# Substitutions in a nanobody against a nuclear transport factor 2 family protein

The target was a nuclear transport factor 2 family protein from Bacteroidota, or possibly one domain of it.

Target sequence: MRTTKEVWEHHCIAFANANIDDVMFDFADDAIYVTTNKVIKGKENIYKQYDNHFKSLEVGSTSKIVSETIEGEIVFFEWTADTPSIYIADGVDTFVIRDGFIVAQTVRGTVISKVK

Starting nanobody (VHH), numbered sequentially along the chain: QVQLVESGGGLVQAGGSLRLSCAASGRSISDFLMAWFRQAPGKEREFVAAVTSSDKIYYADSVKGRFTISRDNAKNTVFLQMNSLKPEDTAVYYCAALEEVDVSEPGERENYWGQGTQVTVSS

Modelled complex:
Amino acid sequence: MRTTKEVWEHHCIAFANANIDDVMFDFADDAIYVTTNKVIKGKENIYKQYDNHFKSLEVGSTSKIVSETIEGEIVFFEWTADTPSIYIADGVDTFVIRDGFIVAQTVRGTVISKVK
Amino acid sequence: QVQLVESGGGLVQAGGSLRLSCAASGRSISDFLMAWFRQAPGKEREFVAAVTSSDKIYYADSVKGRFTISRDNAKNTVFLQMNSLKPEDTAVYYCAALEEVDVSEPGERENYWGQGTQVTVSS
Repeated sequence: MRTTKEVWEHHCIAFANANIDDVMFDFADDAIYVTTNKVIKGKENIYKQYDNHFKSLEVGSTSKIVSETIEGEIVFFEWTADTPSIYIADGVDTFVIRDGFIVAQTVRGTVISKVK
Repeated sequence: QVQLVESGGGLVQAGGSLRLSCAASGRSISDFLMAWFRQAPGKEREFVAAVTSSDKIYYADSVKGRFTISRDNAKNTVFLQMNSLKPEDTAVYYCAALEEVDVSEPGERENYWGQGTQVTVSS
């Protein structure tokens, strides 16, 4: 059974490779994805979030994890993104990782559009 | 609909200061993330600073400690105080009123842009 840190490290590699199947391997079947006033339930619906993300990636896009904290089943991390069309300075996620799988993810970040 | 008009640009010597203003009409700036961008000749438009509707403030690394964004909702105006100016700050500066959108939400955005004001920093 993977530890919280092992799941987190695998997930980072999978996400960096834009490998949707590998990313989704880390989610429990009944995982939830939580944002401001919205909850997405179940692995198949979370798949759609990641699929849209990877399909929308622009050439020249970069992102960076700027801090991470791992405690028990919790991974808290802050990130930035800089793409041809947007900038995000305040990305923040939490993963709850239990029994070797992500059971919950929260996401928040303010999109600063670079385009008219 | 929102109209944005920048002012306060000009020619200044390196080490000097300028204060840019962006007057908005049509809707309250309190509904938007207000941002400054800049574009030098031959370069892509670059993020400078932003203030959210909840007063969170972000700066590009290149301007941190030198520039200050602020807004006055009662005057419907956003400001950019630029100190310790360098020749590389020379650009047209644009004010933008951006719909505040969470990264997890797809959708169309309401974005409004001014026509820009020239800042020239001489050495």

All structures and binding outcomes below came from computation, not measurement.

## 1. Leu33→Ile

Leu33, in the binder's CDR1 loop, rested against target Ile112. Replacing it with isoleucine lowered predicted affinity. The variant could not be placed reliably on the target, so no contacts were available to explain the loss. The starting design remained the reference, the best design so far and the basis for the next variant.

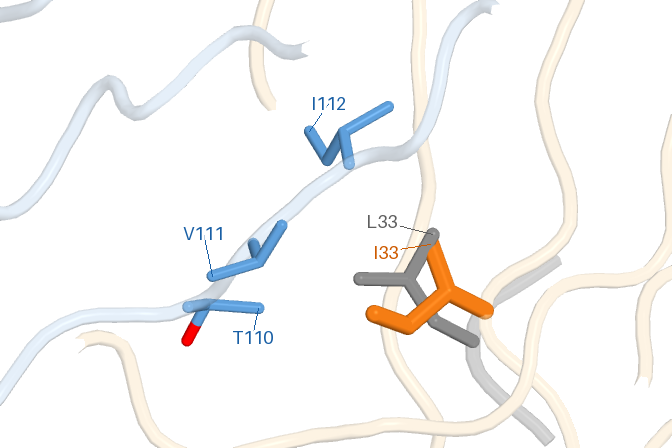
Leu33→Ile beside target Thr110, Val111 and Ile112, with the old side chain gray, the new one orange and target residues blue. Dashes in these pictures mark polar contacts in a single prediction; only those that persist from model to model count as bonds in the text.

## 2. Lys56→Arg

Lys56, in CDR2, had no consistent contact with the target. The predicted change in binding with arginine was negligible, and the reference stood. Arg56 formed a salt bridge with target Asp90 and a hydrogen bond to target Thr110, but also approached the positive target Arg108. Attraction and repulsion may have offset each other.

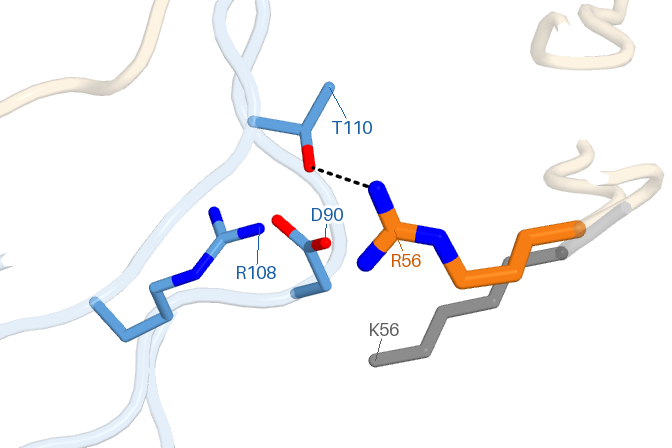
Lys56→Arg with target Asp90, Arg108 and Thr110.

## 3. Asp102→Asn and Glu105→Asp

In CDR3, Asp102 lay against target Arg108 and hydrogen-bonded to the backbone of target Gly109, while Glu105 grazed target Thr36. Under these substitutions, predicted affinity moved downward, and neither was kept. No dependable binding pose emerged. Removing a negative charge near an arginine could have hurt, but that effect was inseparable from shortening residue 105.

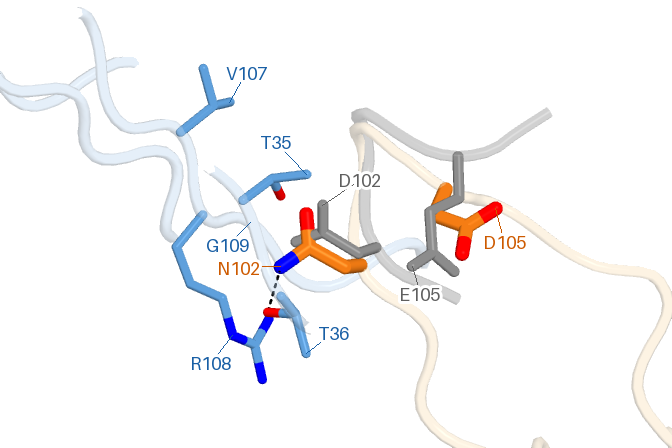
Asp102→Asn and Glu105→Asp with target Thr35, Thr36, Val107, Arg108 and Gly109.

## 4. Arg109→Phe

The binder's Arg109, in CDR3, only brushed target Val111. Introduced here, phenylalanine was a neutral change for predicted binding and was not adopted. Phe109 found no lasting partner, which suggested that the exchange had neither removed nor added anything important.

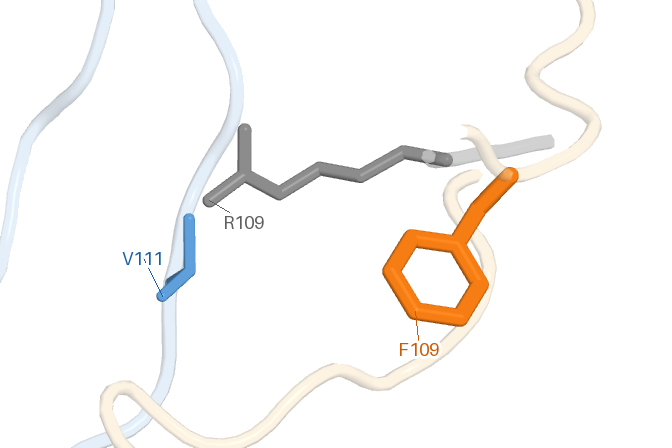
Arg109→Phe near target Val111.

## 5. Tyr58→Phe

Tyr58, in CDR2, sat against target Ala89 and Asp90 and hydrogen-bonded to the latter. Phenylalanine, the same ring without its hydroxyl, raised predicted affinity greatly, and this variant became the reference.

Phe58 kept both neighbors and also reached target Thr110 and Ile112. Elsewhere, Lys56 gained a salt bridge with target Asp90, Asp102 a hydrogen bond to target Thr35, and Val103 contact with target Val107. Hydrogen bonds to the target backbone were lost, from Val101 to target Val111 and from Asp102 and Val103 to target Gly109. Removing the hydroxyl probably let the ring settle more snugly and the interface shift, a gain that outweighed the lost bonds.

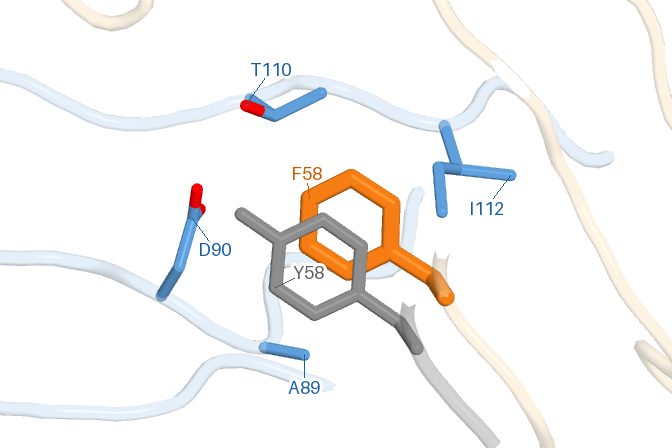
Tyr58→Phe with target Ala89, Asp90, Thr110 and Ile112.

## 6. Lys56→Arg

Lys56 now lay against target Asp90 in a salt bridge. The predicted change with arginine was a decrease in binding, so lysine stayed.

Arg56 again paired with target Asp90, bonded to target Thr110 and approached target Arg108. Val101 and Val103 regained their backbone hydrogen bonds, and Ser104 bonded to target Thr35. However, Phe58 lost target Thr110, Val103 lost target Val107, and Glu105 lost a salt bridge with target Lys38. With lysine already supplying the bridge, arginine apparently offered little to repay the repulsion and rearrangement.

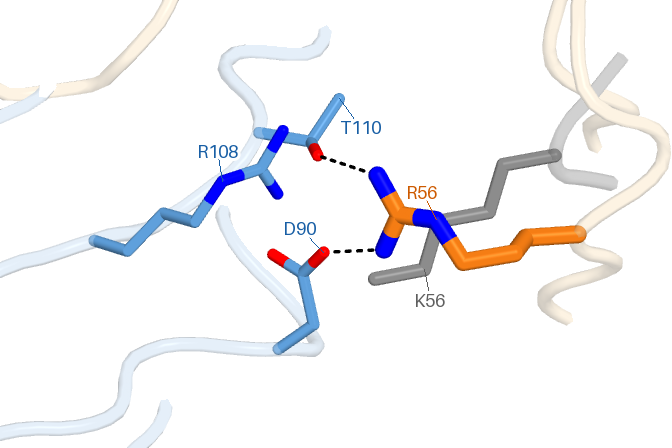
Lys56→Arg beside target Asp90, Arg108 and Thr110.

## 7. Phe58→Val and Glu105→Gly

Phe58 touched target Ala89, Asp90, Thr110 and Ile112, and Glu105 paired with target Lys38. Under these substitutions, modelled affinity fell steeply, and the reference held. The variant had no trustworthy pose. Valine may have been too short to replace the ring, and glycine removed a charge while loosening the loop, but their effects could not be separated.

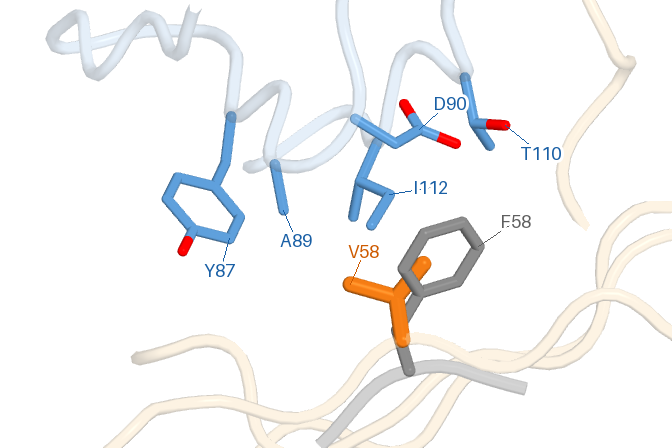
Phe58→Val with target Tyr87, Ala89, Asp90, Thr110 and Ile112.

## 8. Ser28→Thr and Asp55→Arg

Neither Ser28 in CDR1 nor Asp55 in CDR2 engaged the target consistently. Introduced together, the substitutions were an improvement for predicted binding, and both entered the reference. Thr28 and Arg55 also lacked stable partners, so the contacts did not explain the gain, and neither could be credited alone.

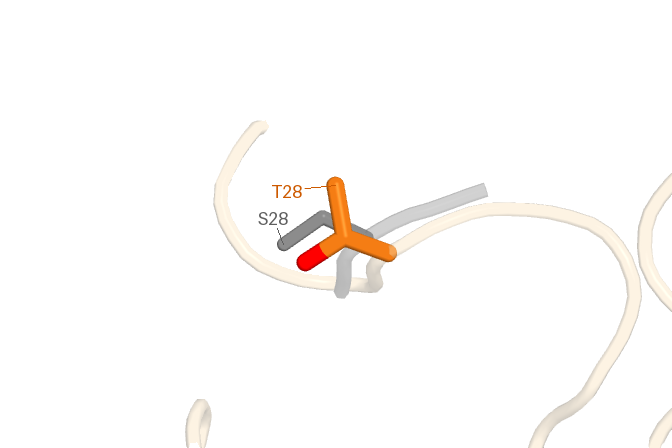
Ser28→Thr, with no target residue close enough to be drawn.

## 9. Lys56→Ile and Phe58→His

Lys56 bridged to target Asp90, beside the patch covered by Phe58. This pair of substitutions lowered predicted affinity sharply and was discarded. The model gave no reliable arrangement of the complex. Isoleucine could not form a salt bridge and histidine made the ring more polar, so either or both may have been responsible.

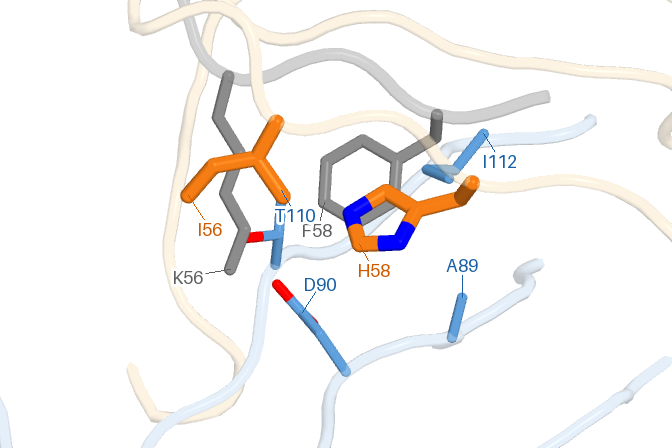
Lys56→Ile and Phe58→His with target Ala89, Asp90, Thr110 and Ile112.

## 10. Val103→Trp and Asn111→Gln

In CDR3, Val103 nestled among target Trp79, Val107, Arg108, Gly109 and Val111. The binder's Asn111 hydrogen-bonded to target Ser113 and the backbone of target Val115. The computed change in binding was a large decrease, leaving the reference in place.

Trp103 touched target His53, Trp79, Ile88 and Val107, giving up the rest of valine's site. Gln111 kept the backbone bond and met target Lys116 but lost target Ser113, while Arg109 gained contact with target Val111. Both replacements may have been too long to preserve the original fit.

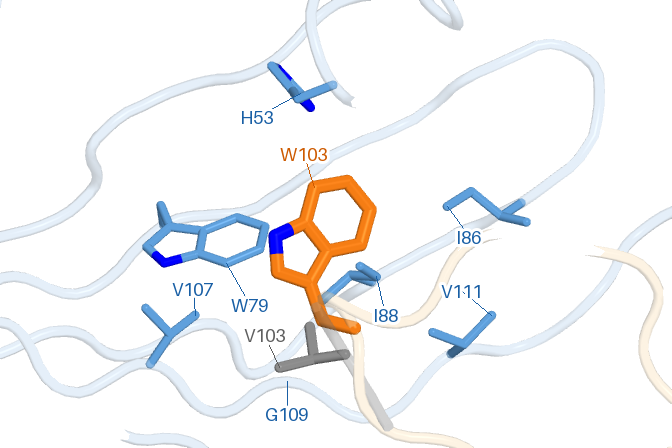
Val103→Trp among target residues including His53, Trp79, Ile88 and Val107.

## 11. Val103→Tyr

Here Val103 alone was changed, in its site between target Trp79 and the stretch from target Val107 to Val111. With tyrosine, predicted affinity moved downward, and valine was retained.

Tyr103 contacted target Trp79, Ile88, Val107 and Gly109, making a backbone hydrogen bond with the last, but lost target Arg108 and Val111. Asp102 gained contact with target Thr36 and a salt bridge with target Arg108, and Ser104 traded its bond to target Gln49 for one to target Thr35. The new polar contacts did not compensate, suggesting that the site preferred a compact side chain.

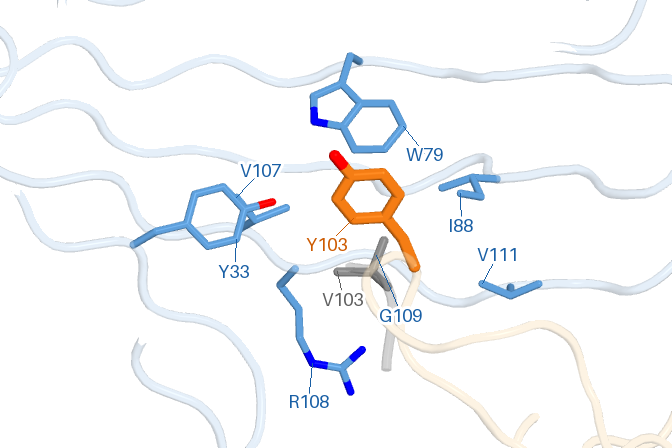
Val103→Tyr among target residues including Trp79, Ile88, Val107 and Gly109.

## 12. Ser104→Gly and Arg109→Lys

Ser104, in CDR3, touched target Tyr33 and hydrogen-bonded to target Lys38 and, through its backbone, target Gln49. Arg109 rested on target Ser113. Together the substitutions were a setback for predicted binding and were dropped.

Gly104 made only glancing contacts, and Lys109 none that persisted. Val103 lost target Val111, although Val101 regained its backbone bond there and Asp102 engaged target Thr36 and Arg108. Losing serine's hydrogen bonds was a plausible cause, but the lysine may also have contributed.

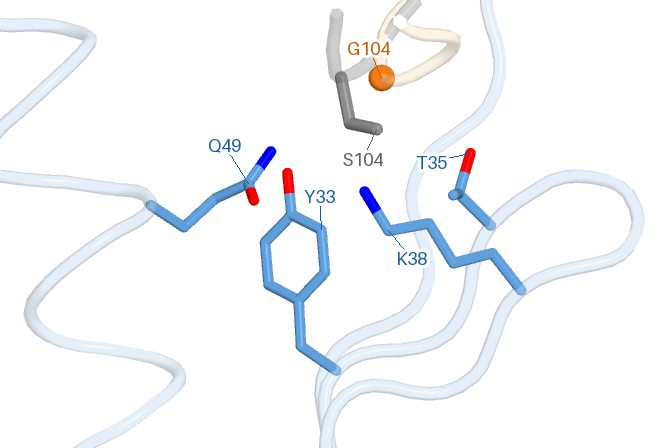
Ser104→Gly with target Tyr33, Thr35, Lys38 and Gln49.

## 13. Thr52→Tyr and Lys56→Trp

In CDR2, Thr52 skimmed target Thr110 and Lys56 paired with target Asp90. The aromatic replacements lowered expected affinity greatly, and neither was carried forward. No convincing pose was found. Crowding and loss of the salt bridge were both reasonable, though unconfirmed, explanations.

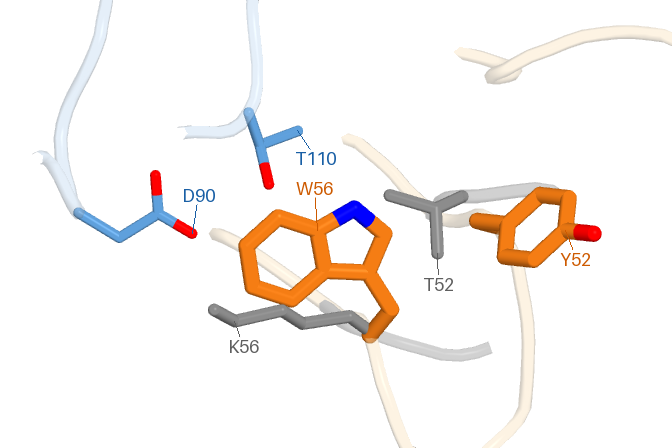
Thr52→Tyr and Lys56→Trp laid onto the earlier design's pose, with target Asp90 and Thr110.

## 14. Leu33→Ile and Glu108→Ala

Leu33 still leaned on target Ile112, while Glu108 in CDR3 had no regular partner. The predicted change in binding was an increase, and this variant became the reference.

Ile33 only grazed target Thr110 and Val111, and Ala108 target Ser113, which hardly explained the gain. Leu33→Ile alone had been unfavorable in the starting design, but the background had since changed, so the credit could not simply go to Glu108→Ala.

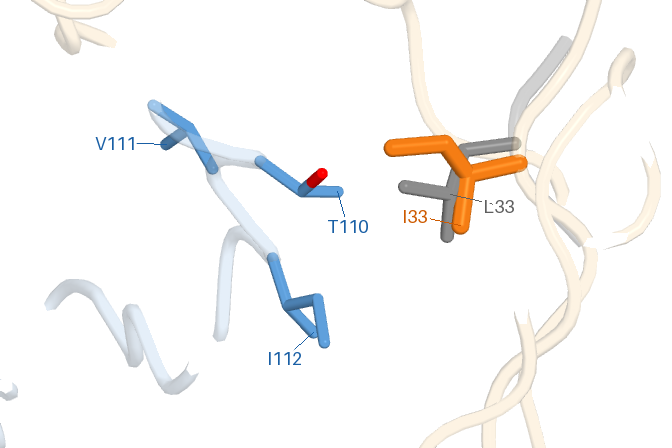
Leu33→Ile with target Thr110, Val111 and Ile112.

## 15. Val103→Pro and Asn111→Tyr

Val103 occupied its site beside target Trp79 and Val107, and Asn111 bonded to target Ser113 and Val115. Under these substitutions, modelled affinity moved far downward, and the reference was unchanged.

Pro103 kept target Arg108, Gly109 and Val111 but lost target Trp79 and Val107. Tyr111 touched asparagine's partners without hydrogen-bonding to them. Arg45 also lost its backbone bond to target Lys114 and its packing against target Lys116, and Ala50 lost target Ile112. Poorer nonpolar packing and missing hydrogen bonds probably both mattered.

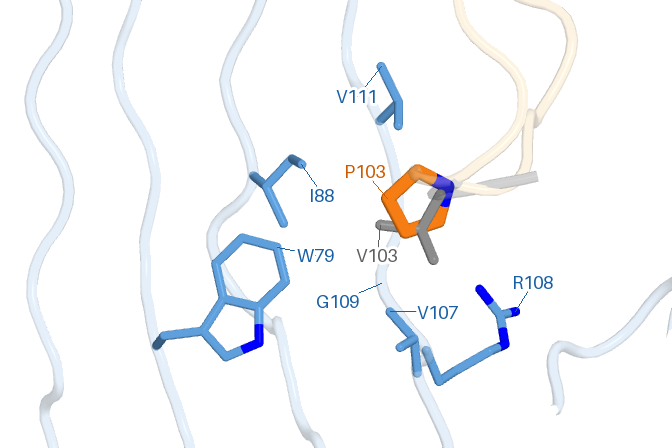
Val103→Pro with target Trp79, Ile88, Val107, Arg108, Gly109 and Val111.

## 16. Leu98→Phe and Pro106→Ile

In CDR3, Leu98 contacted target Ile112 and Ser113, and Pro106 target Ile86 and Val111. Introduced together, the substitutions were a setback for predicted binding and were not kept. Phe98 retained only target Ser113 and Ile106 only target Ile86, while Val103 also lost target Val111. Reduced coverage of the nonpolar target Val111 and Ile112 was a likely cost.

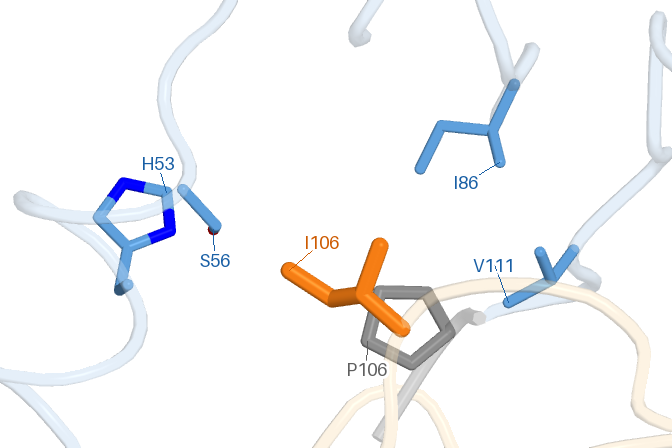
Pro106→Ile with target His53, Ser56, Ile86 and Val111.

## 17. Phe58→Leu

Phe58 covered target Ala89, Asp90, Thr110 and Ile112. Leucine left predicted affinity about the same, and phenylalanine stayed. Leu58 kept all these neighbors except target Ala89, while Ala50 lost target Ile112. A sizable nonpolar side chain therefore seemed sufficient here, even without an aromatic ring.

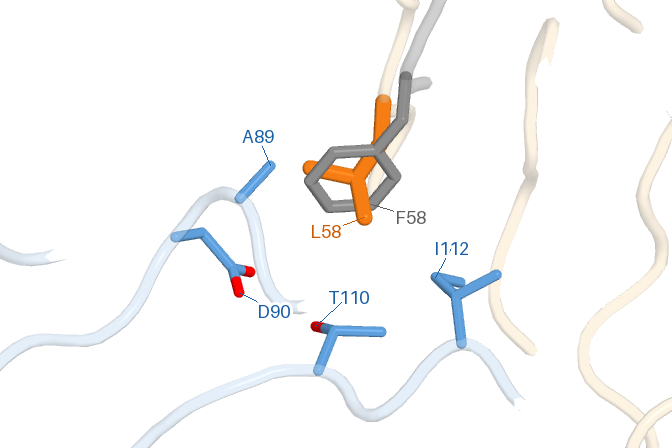
Phe58→Leu with target Ala89, Asp90, Thr110 and Ile112.

## 18. Leu98→Phe

Leu98, lying against target Ile112 and Ser113, was now replaced on its own. The computed change in binding was a decrease, so leucine remained. Phe98 again lost target Ile112, perhaps because a rigid ring fitted less well than a branched chain. This substitution could thus have accounted for the loss in variant 16, leaving the effect of Pro106→Ile unresolved.

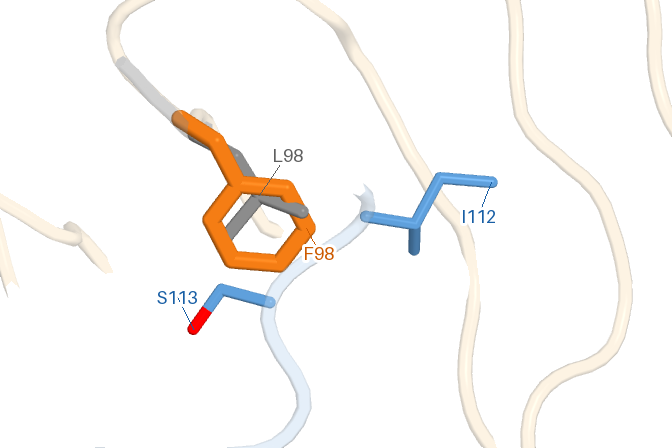
Leu98→Phe with target Ile112 and Ser113.

## 19. Lys56→Arg and Glu105→Lys

Lys56 formed a salt bridge with target Asp90, as did Glu105 with target Lys38. Under these substitutions, predicted affinity declined, and the reference stood. Arg56 kept its bridge and bonded to target Thr110 but again neared target Arg108, while Lys105 faced target Lys38 with a like charge. Repulsion at either site may have contributed, though Lys56→Arg alone had already been unfavorable in variant 6.

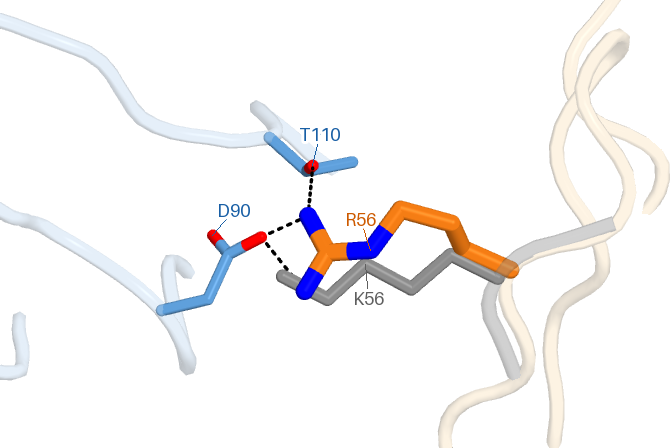
Lys56→Arg with target Asp90 and Thr110.

## What the target favored in a binder

The best design was variant 14, which carried Ser28→Thr, Leu33→Ile, Asp55→Arg, Tyr58→Phe and Glu108→Ala. It was predicted to bind far better than the starting nanobody, with a confidently modelled interface.

Final sequence: QVQLVESGGGLVQAGGSLRLSCAASGRTISDFIMAWFRQAPGKEREFVAAVTSSRKIFYADSVKGRFTISRDNAKNTVFLQMNSLKPEDTAVYYCAALEEVDVSEPGARENYWGQGTQVTVSS

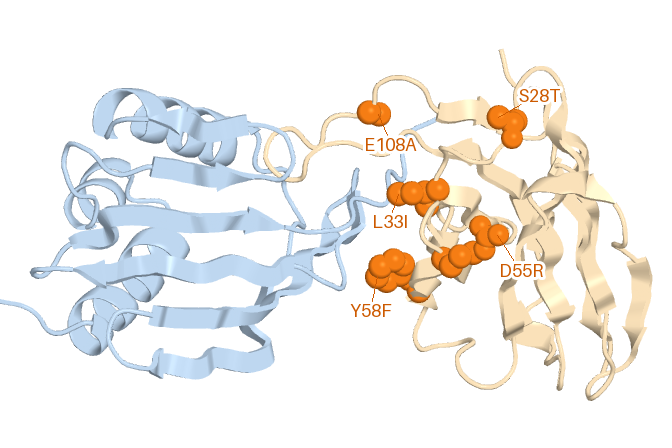
The whole final complex, with the target pale blue, the binder pale orange and side chains that differ from the start as orange spheres.

In CDR2, the predictions favored a sizable nonpolar residue at position 58, phenylalanine or leucine, against target Asp90, Thr110 and Ile112. Tyrosine did much worse, as did variants containing valine or histidine alongside another substitution. With Phe58 present, lysine was preferred to arginine at 56 as the partner for target Asp90.

In CDR3, they favored compact valine at 103, beside target Trp79 and Val107, and leucine at 98, against target Ile112. Evidence for the polar positions came only from paired substitutions. It supported keeping Ser104 and a negative Glu105 near target Lys38, and Asn111 bonded to target Ser113 and Val115. Framework residues Phe37, Arg45, Phe47 and Trp113 also met the target, mainly along its C-terminal stretch, but were never varied.

The predictions argued against aromatic bulk at binder positions 98 and 103 and, more tentatively, against bringing positive charge close to target Arg108 or Lys38. Overall, they favored well-fitted nonpolar packing over extra hydrogen bonds gained at its expense.